Student: This site on a Vibrio YfiR family protein mixes greasy and aromatic side chains with acids and bases, mostly on helices. How can a small binder cover the nonpolar parts while giving the charges suitable partners?

The target is: MVHFRGLHRLLMMLGWFCYSVPAFAQYSDDDLKSVYLFRFAMLAEWPESGDVSAKEYCVARDSQVGDGLKKIVEAKLGGQAFYNAETMSSASTCHILYIESASAALISQLKSQFPHALLIGNGMQFINLGGMIAFIRVNNRIKPLISTAHVKQSGINLRSQLLSVAEIVGVDL

The starting minibinder, 78 residues long, is: MSLSQEQLREKIEEIVRRYAERLRASGNRDDRLILLADILEEFEDLDEYVLDQDGFEQAMALLAEYARERARRERRSQ

Computed backbone of the complex, before any changes:
Amino acid sequence: MVHFRGLHRLLMMLGWFCYSVPAFAQYSDDDLKSVYLFRFAMLAEWPESGDVSAKEYCVARDSQVGDGLKKIVEAKLGGQAFYNAETMSSASTCHILYIESASAALISQLKSQFPHALLIGNGMQFINLGGMIAFIRVNNRIKPLISTAHVKQSGINLRSQLLSVAEIVGVDL
Amino acid sequence: MSLSQEQLREKIEEIVRRYAERLRASGNRDDRLILLADILEEFEDLDEYVLDQDGFEQAMALLAEYARERARRERRSQ
Repeated sequence: MVHFRGLHRLLMMLGWFCYSVPAFAQYSDDDLKSVYLFRFAMLAEWPESGDVSAKEYCVARDSQVGDGLKKIVEAKLGGQAFYNAETMSSASTCHILYIESASAALISQLKSQFPHALLIGNGMQFINLGGMIAFIRVNNRIKPLISTAHVKQSGINLRSQLLSVAEIVGVDL
Repeated sequence: MSLSQEQLREKIEEIVRRYAERLRASGNRDDRLILLADILEEFEDLDEYVLDQDGFEQAMALLAEYARERARRERRSQ
């Protein structure tokens, strides 16, 4: 008796859950990350990259965040400002270098190839592997986590406005 | 020169209405993201609001409302 009623209610709940998925926001956390990446370029300075050139936006692997960034950059700056994994060899600095998921080996390789790139990824482990900015979730909200030590070591200056919207980690001397 | 949260909300609403005319005809999500990036480039004091999840959602929702109004206007003209 109870099993039949329980199964019916479970099927109704599962059917309701499956068929009535709410229309949440028409955007994702990845959209906010893409806007962050574009804005980071405006809130950072690369004094050690020599002559000021047009900023290069590089994405090391395919991702929804990379696709969003590409659309913003191409519309605002033109296609020559954006680099993917296939075209990065023609970039000089990769001022913004986004890595959706990274190994220590990939981070080390990219730091060797682009010693002045602002390396941005996801999760605390990205910082521990030598990354500079990582998107983390704080109270179910996306926030940038910044290692000021790693940023300083790369010769990048962050404007205080970026630091005011971010979480900070590391010793700041 | 820092604005309160209510002042930032009012400012973004005004800016979005003014800039919504630049929205491409489709007004899809990508077009709204591109326009929001334009707004952030021109209005540096909006970062604290727009780069927060609630402010981001409000700005995107306002642009989506404009896109729906444009679509209604288009249907009425046919």

Tutor: We can compare mutants with the template, the best design so far, from which each is made. Every structure and effect here is predicted, and none rests on a binding measurement. Edits always refer to binder residues.

Student: What happens with Asp30 to His, Ile34 to Gly, Asp47 to Ser and Asp54 to Met?

Tutor: A large predicted loss, with no reliable placement of the binder. The three aspartates form salt bridges with target Lys71, Arg39 and Arg141, respectively, and Ile34 rests on target Ala75. Removing three acids and putting flexible glycine in helix 2 could each contribute.

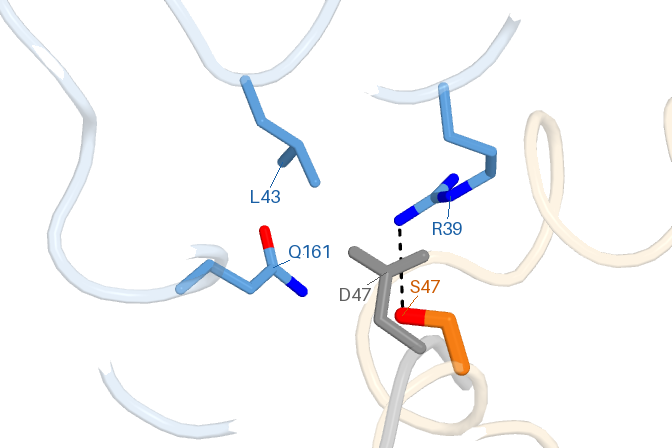
Asp47 to Ser near target Arg39, Leu43 and Gln161, with the old side chain gray, the new one orange and target residues blue. Only one of the repeated predictions is pictured each time, with dashes for its possible hydrogen bonds; the discussion ignores those that don't recur across predictions.

Student: And Ile34 to Phe, Asp45 to Ser, Leu51 to Gln and Gln53 to Glu?

Tutor: These are predicted to weaken binding greatly, again leaving the complex uncertain. In the template, Ile34 meets target Ala75, Leu51 meets target Tyr36 and Gln53 meets target Arg141, while Asp45 has no lasting partner. A bulky ring at 34 or a polar amide at 51 may fit poorly.

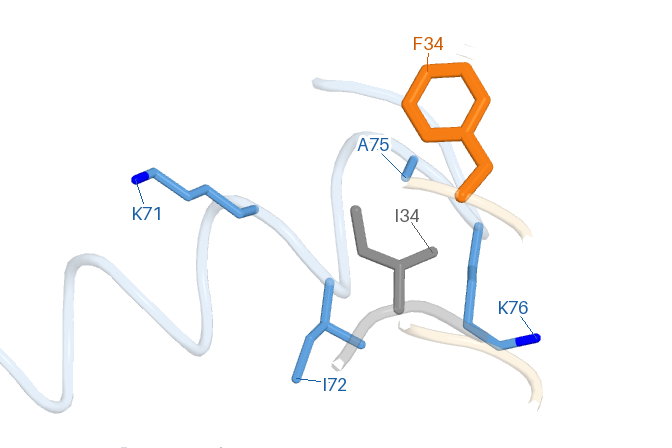
Ile34 to Phe, with the mutant overlaid on the earlier complex, near target Lys71, Ile72, Ala75 and Lys76.

Student: What about Leu33 to Ala and Glu41 to Asp?

Tutor: The predicted loss is large, and no dependable complex emerges. Both edits shorten side chains on helix 2. Leu33 lies against target Asp31, and Glu41 pairs with target Lys76. Aspartate keeps the charge, so lost reach or lost packing may be responsible.

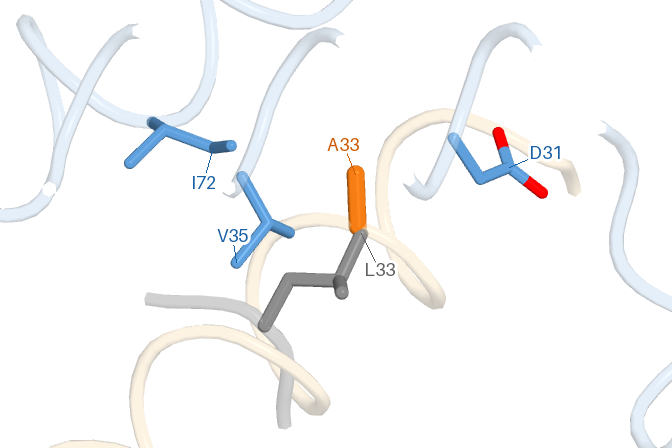
Leu33 to Ala near target Asp31, Val35 and Ile72.

Student: Take Arg32 to Met, Glu41 to Ser, Glu48 to Ala and Leu51 to Ile.

Tutor: Predicted binding falls sharply. Ser41 gives up the salt bridge to target Lys76 and only grazes target Phe38, Arg39 and Met42. Positions 32 and 48 lose faint contacts, while Ile51 retains both the packing and the backbone hydrogen bond to target Tyr36. The missing salt bridge is the clearest suspect.

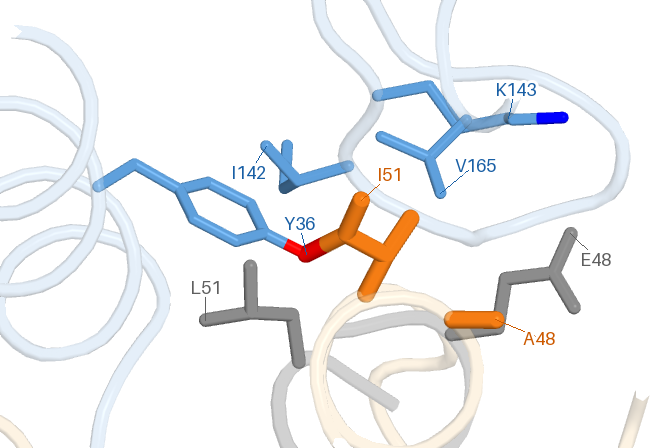
Leu51 to Ile and Glu48 to Ala, with the old binder overlaid on the new complex, near target Tyr36, Ile142, Lys143 and Val165.

Student: How about Arg32 to Leu, Glu44 to Asp and Arg72 to Glu?

Tutor: This is predicted to strengthen binding, and it becomes the template. In the loop before helix 3, Glu44 only brushes target Arg39; Asp44 forms a salt bridge with it and a backbone hydrogen bond to target Gln161. The shorter acid may sit better here, though the edits are not separated. Position 32 trades a faint touch on target Gln26 for one on Tyr27, and 72 has no regular partner. Binder Gln53 also gains a hydrogen bond to target Asp29.

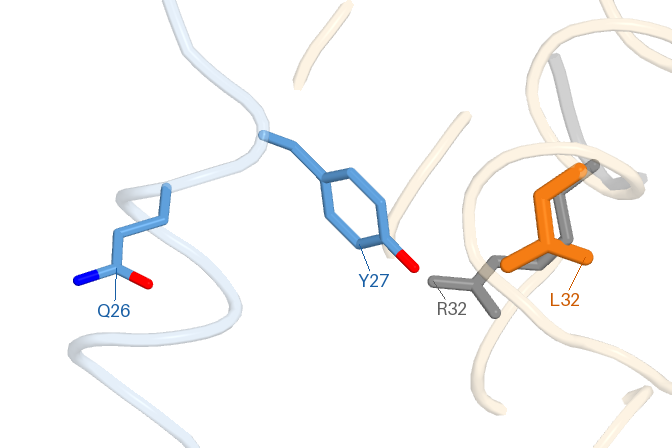
Arg32 to Leu near target Gln26 and Tyr27.

Student: What do Leu51 to Tyr and Glu57 to Ala do?

Tutor: They bring a large predicted loss. Leu51, on helix 3, nestles against target Tyr36, Arg39 and Val165. Tyrosine reaches target Phe40 but loses the Arg39 contact and the backbone hydrogen bond to Tyr36. Binder Ala37 and Gln53 lose contacts too. Since position 57 has no stable partner in either design, the ring may be disturbing the fit.

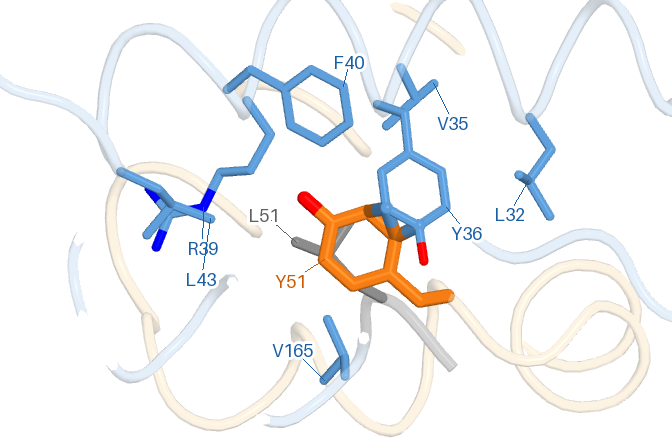
Leu51 to Tyr near target Tyr36, Arg39, Phe40 and Val165.

Student: And Asp30 to Phe with Leu35 to Ala?

Tutor: A predicted gain, so both edits enter the template. Asp30, early in helix 2, forms a salt bridge with target Lys71. Phe30 instead lies against that lysine and target Gly68. Glycine leaves room for a ring, and lysine has a nonpolar stem, so packing may outweigh the exposed charge pair. Position 35 makes no lasting target contact, but an indirect contribution remains possible.

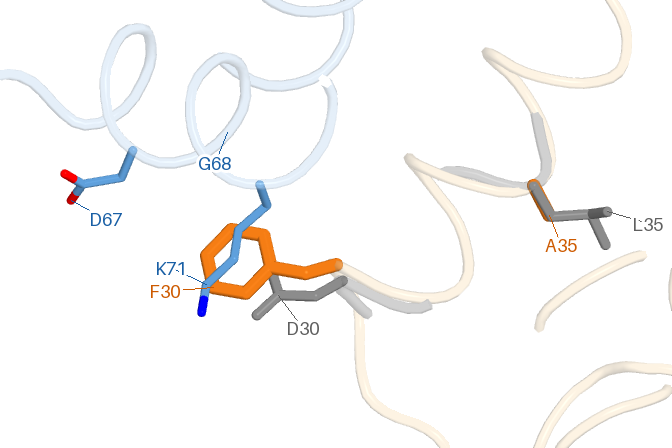
Asp30 to Phe and Leu35 to Ala, with target Asp67, Gly68 and Lys71.

Student: What follows from Asp38 to Asn, Asp47 to Gly and Leu51 to Val?

Tutor: Binding is predicted to weaken greatly. The salt bridge from Asp38 to target Lys76 becomes a hydrogen bond. Asp47 pairs with target Arg39 and hydrogen bonds to target Gln161, whereas Gly47 offers only a backbone bond to Arg39. Val51 keeps its backbone bond to target Tyr36 but packs against target Val165 instead. A new salt bridge from binder Glu57 to target Arg141 apparently cannot compensate.

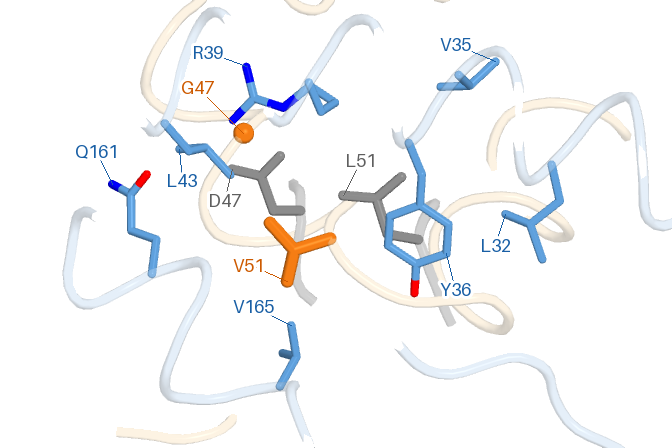
Leu51 to Val and Asp47 to Gly near target Tyr36, Arg39, Gln161 and Val165.

Student: Suppose we have Ile34 to Glu, Glu41 to Ile and Asp47 to Pro.

Tutor: The predicted loss is large, and the binder shifts. Glu34 takes over the salt bridge to target Lys76 from position 41, while Ile41 lies against target Phe38 and Met42. Pro47 loses its hold on target Arg39 and Gln161, and binder Leu51 leaves target Tyr36. Proline removes both a charge and a backbone hydrogen donor, which may unsettle helix 3.

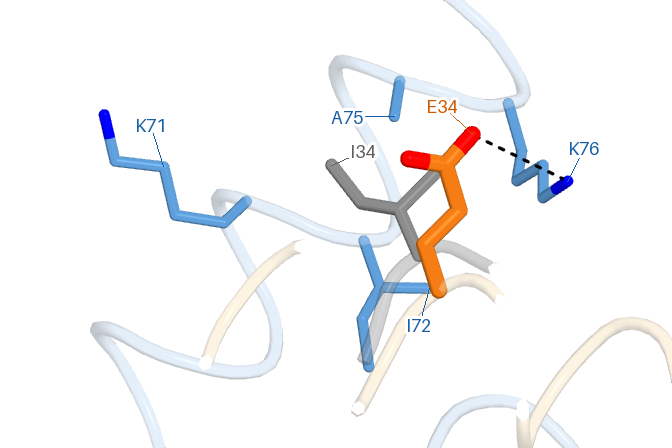
Ile34 to Glu near target Lys71, Ile72, Ala75 and Lys76.

Student: What about Asp44 to Gly and Glu48 to Pro?

Tutor: That pair is predicted to weaken binding severely. Gly44 replaces the salt bridge to target Arg39 and the backbone bond to target Gln161 with a backbone bond to Arg39. Binder Asp47 loses its salt bridge too, depriving the arginine of both acids. Pro48 still skims target Ser164 and Val165, but may distort its helix.

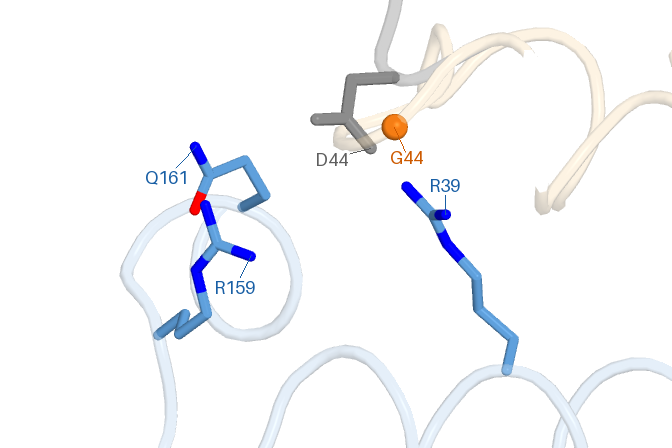
Asp44 to Gly near target Arg39, Arg159 and Gln161.

Student: And Leu51 to Trp, Gln53 to Tyr, Asp54 to Gln and Ala61 to Met?

Tutor: Together they give a large predicted loss. Trp51 spreads across target Leu32, Tyr36, Ile142, Lys143, Pro144 and Val165, but drops the backbone bond to Tyr36. Tyr53 loses glutamine's hydrogen bonds to target Asp29 and the Ile142 backbone, and Gln54 cannot keep the salt bridge to target Arg141. Position 61 still just grazes target Tyr27. Broader packing seems a poor trade for these polar links.

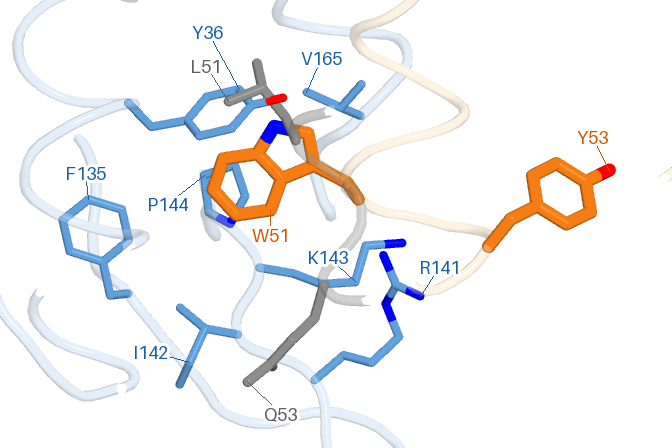
Leu51 to Trp and Gln53 to Tyr near target Tyr36, Arg141, Ile142, Lys143 and Val165.

Student: How do Asn28 to Leu, Arg29 to His and Glu57 to Val fare?

Tutor: They are predicted to weaken binding. His29 touches target Tyr27 and hydrogen bonds to target Asp31, but this mostly neutral ring replaces arginine's salt bridge to Asp31, a plausible cost. Positions 28 and 57 lack consistent partners before and after, and packing along helix 2 rearranges.

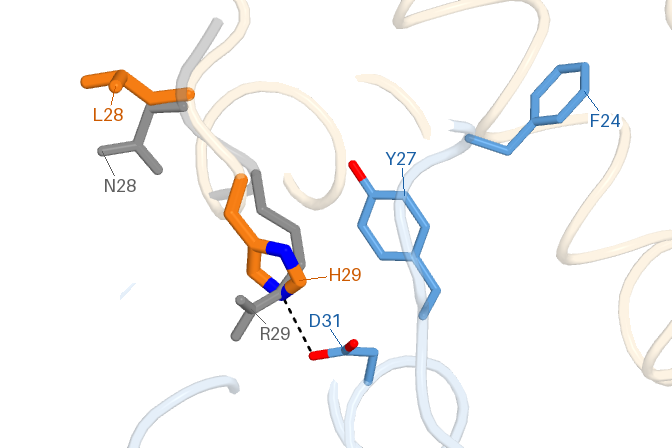
Arg29 to His and Asn28 to Leu near target Phe24, Tyr27 and Asp31.

Student: Consider Arg29 to Asn, Leu40 to Pro and Phe56 to Asp.

Tutor: The predicted loss is steep, with the binder's position unresolved. Arg29 pairs with target Asp31, Leu40 makes a backbone bond to target Arg39, and Phe56 covers target Asp31, Leu32 and Val35. Proline could disrupt helix 2, while Asp56 would put an acid beside nonpolar residues and another acid.

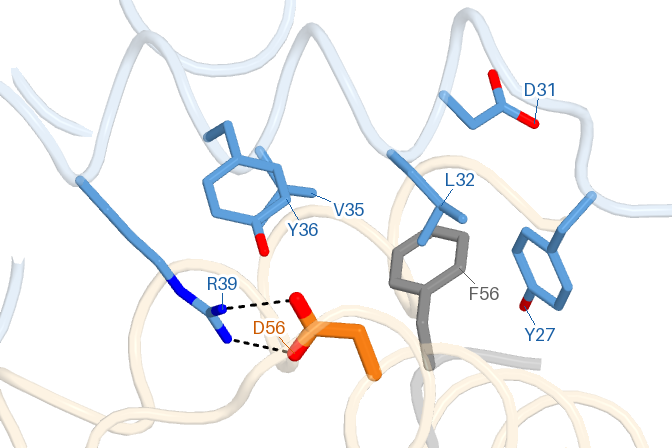
Phe56 to Asp near target Tyr27, Asp31, Leu32 and Val35.

Student: What about Asp38 to Gln, Asp47 to Asn and Met60 to Gln?

Tutor: Predicted binding drops greatly, and the binder moves. Gln38 exchanges the salt bridge to target Lys76 for a hydrogen bond to the target's Ala75 backbone. Asn47 hydrogen bonds to target Arg39 and touches target Leu43, but lacks aspartate's charge. Gln60 loses methionine's contact with target Tyr27. Neutral amides seem unable to stand in for this set of side chains.

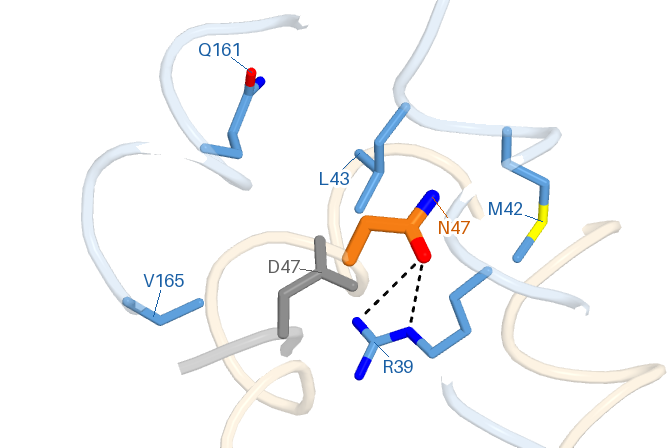
Asp47 to Asn near target Arg39, Leu43 and Gln161.

Student: And Arg29 to Trp, Phe56 to Val and Glu57 to Thr?

Tutor: A large loss is predicted, with no trustworthy arrangement of the complex. Tryptophan cannot supply the salt bridge to target Asp31, and valine is probably too small to cover target Leu32 and Val35 as Phe56 does. Glu57 has no steady contact to lose.

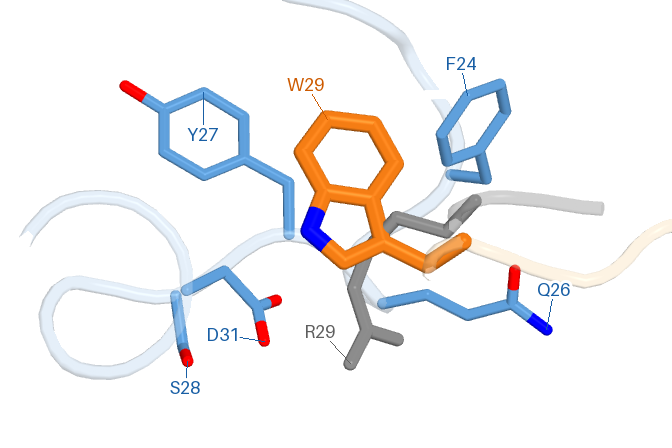
Arg29 to Trp near target Phe24, Tyr27 and Asp31.

Student: What happens with Ala37 to Thr, Glu57 to Gln, Glu65 to Gln and Tyr66 to Phe?

Tutor: These are predicted to strengthen binding, and all join the template. Thr37 keeps alanine's contacts with target Phe38 and Ile72 and adds target Lys76, perhaps filling spare room. Gln57, on helix 4, now lies against target Tyr27 and hydrogen bonds to its backbone; an amide can donate a hydrogen bond where a carboxylate cannot. Positions 65 and 66 remain without partners. Binder Asp52 also gains a salt bridge to target Arg141, so no single edit can take the credit.

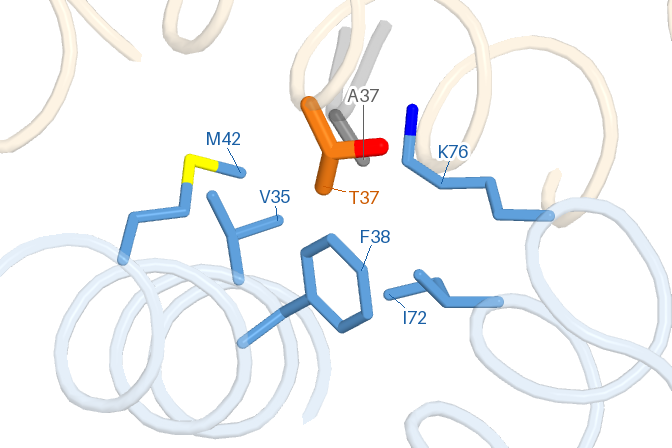
Ala37 to Thr near target Phe38, Ile72 and Lys76.

Student: How about Thr37 to Met, Leu40 to Met, Leu51 to Thr and Asp52 to Gln?

Tutor: The result is a large predicted loss. Gln52 gives up the loop's salt bridge to target Arg141. Met37 trades target Lys76 for Val35, Met40 loses the backbone bond to target Arg39, and Thr51 keeps its contacts with target Tyr36. The longer methionines may displace helix 2, since binder Leu33, Ile34 and Glu41 also lose packing.

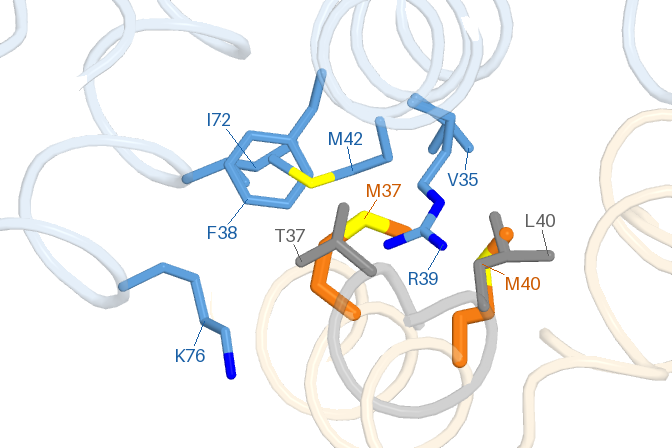
Thr37 to Met and Leu40 to Met near target Val35, Phe38, Arg39, Ile72 and Lys76.

Student: Which design is best overall?

Tutor: The template carrying Phe30, Leu32, Ala35, Thr37, Asp44, Gln57, Gln65, Phe66 and Glu72. It shows a large predicted gain over the start, and its interface is modelled with confidence.

Its sequence is: MSLSQEQLREKIEEIVRRYAERLRASGNRFDLLIALTDILEEFDDLDEYVLDQDGFQQAMALLAQFARERAERERRSQ

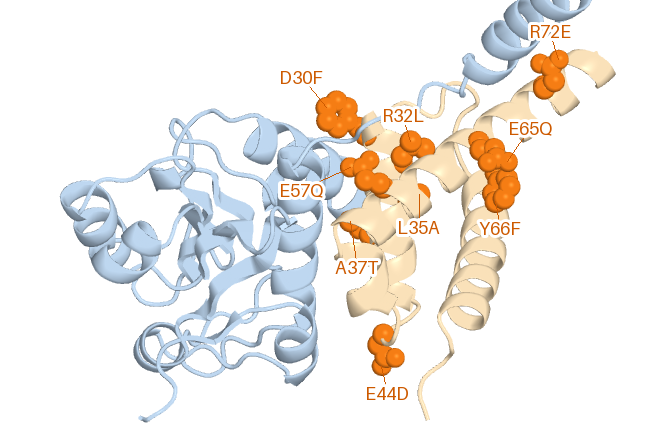
The whole final complex, with the target pale blue, the binder pale orange and side chains that differ from the start as orange spheres.

Student: So what does this target want from a binder?

Tutor: The predictions favor matched charges around a closely fitted nonpolar surface, though grouped edits make each preference an inference. Binder Asp38 and Glu41 serve target Lys76, Asp44 and Asp47 sit by target Arg39 and Gln161, Asp52 and Asp54 serve target Arg141, and Arg29 meets target Asp31.

For packing, they favor Phe30 over target Gly68 and Lys71, Leu33, Ile34 and a compact Thr37 around target Ile72, Leu40 by target Arg39, Leu51 on target Tyr36, and Phe56 and Met60 by target Tyr27. Glutamines at 53 and 57 add hydrogen bonds to the target's backbone.

They disfavor neutralizing those charged positions, shrinking Leu33 or Phe56, replacing Leu51 with either rings or smaller residues, and placing glycine or proline in the contacting helices and the loop at 44.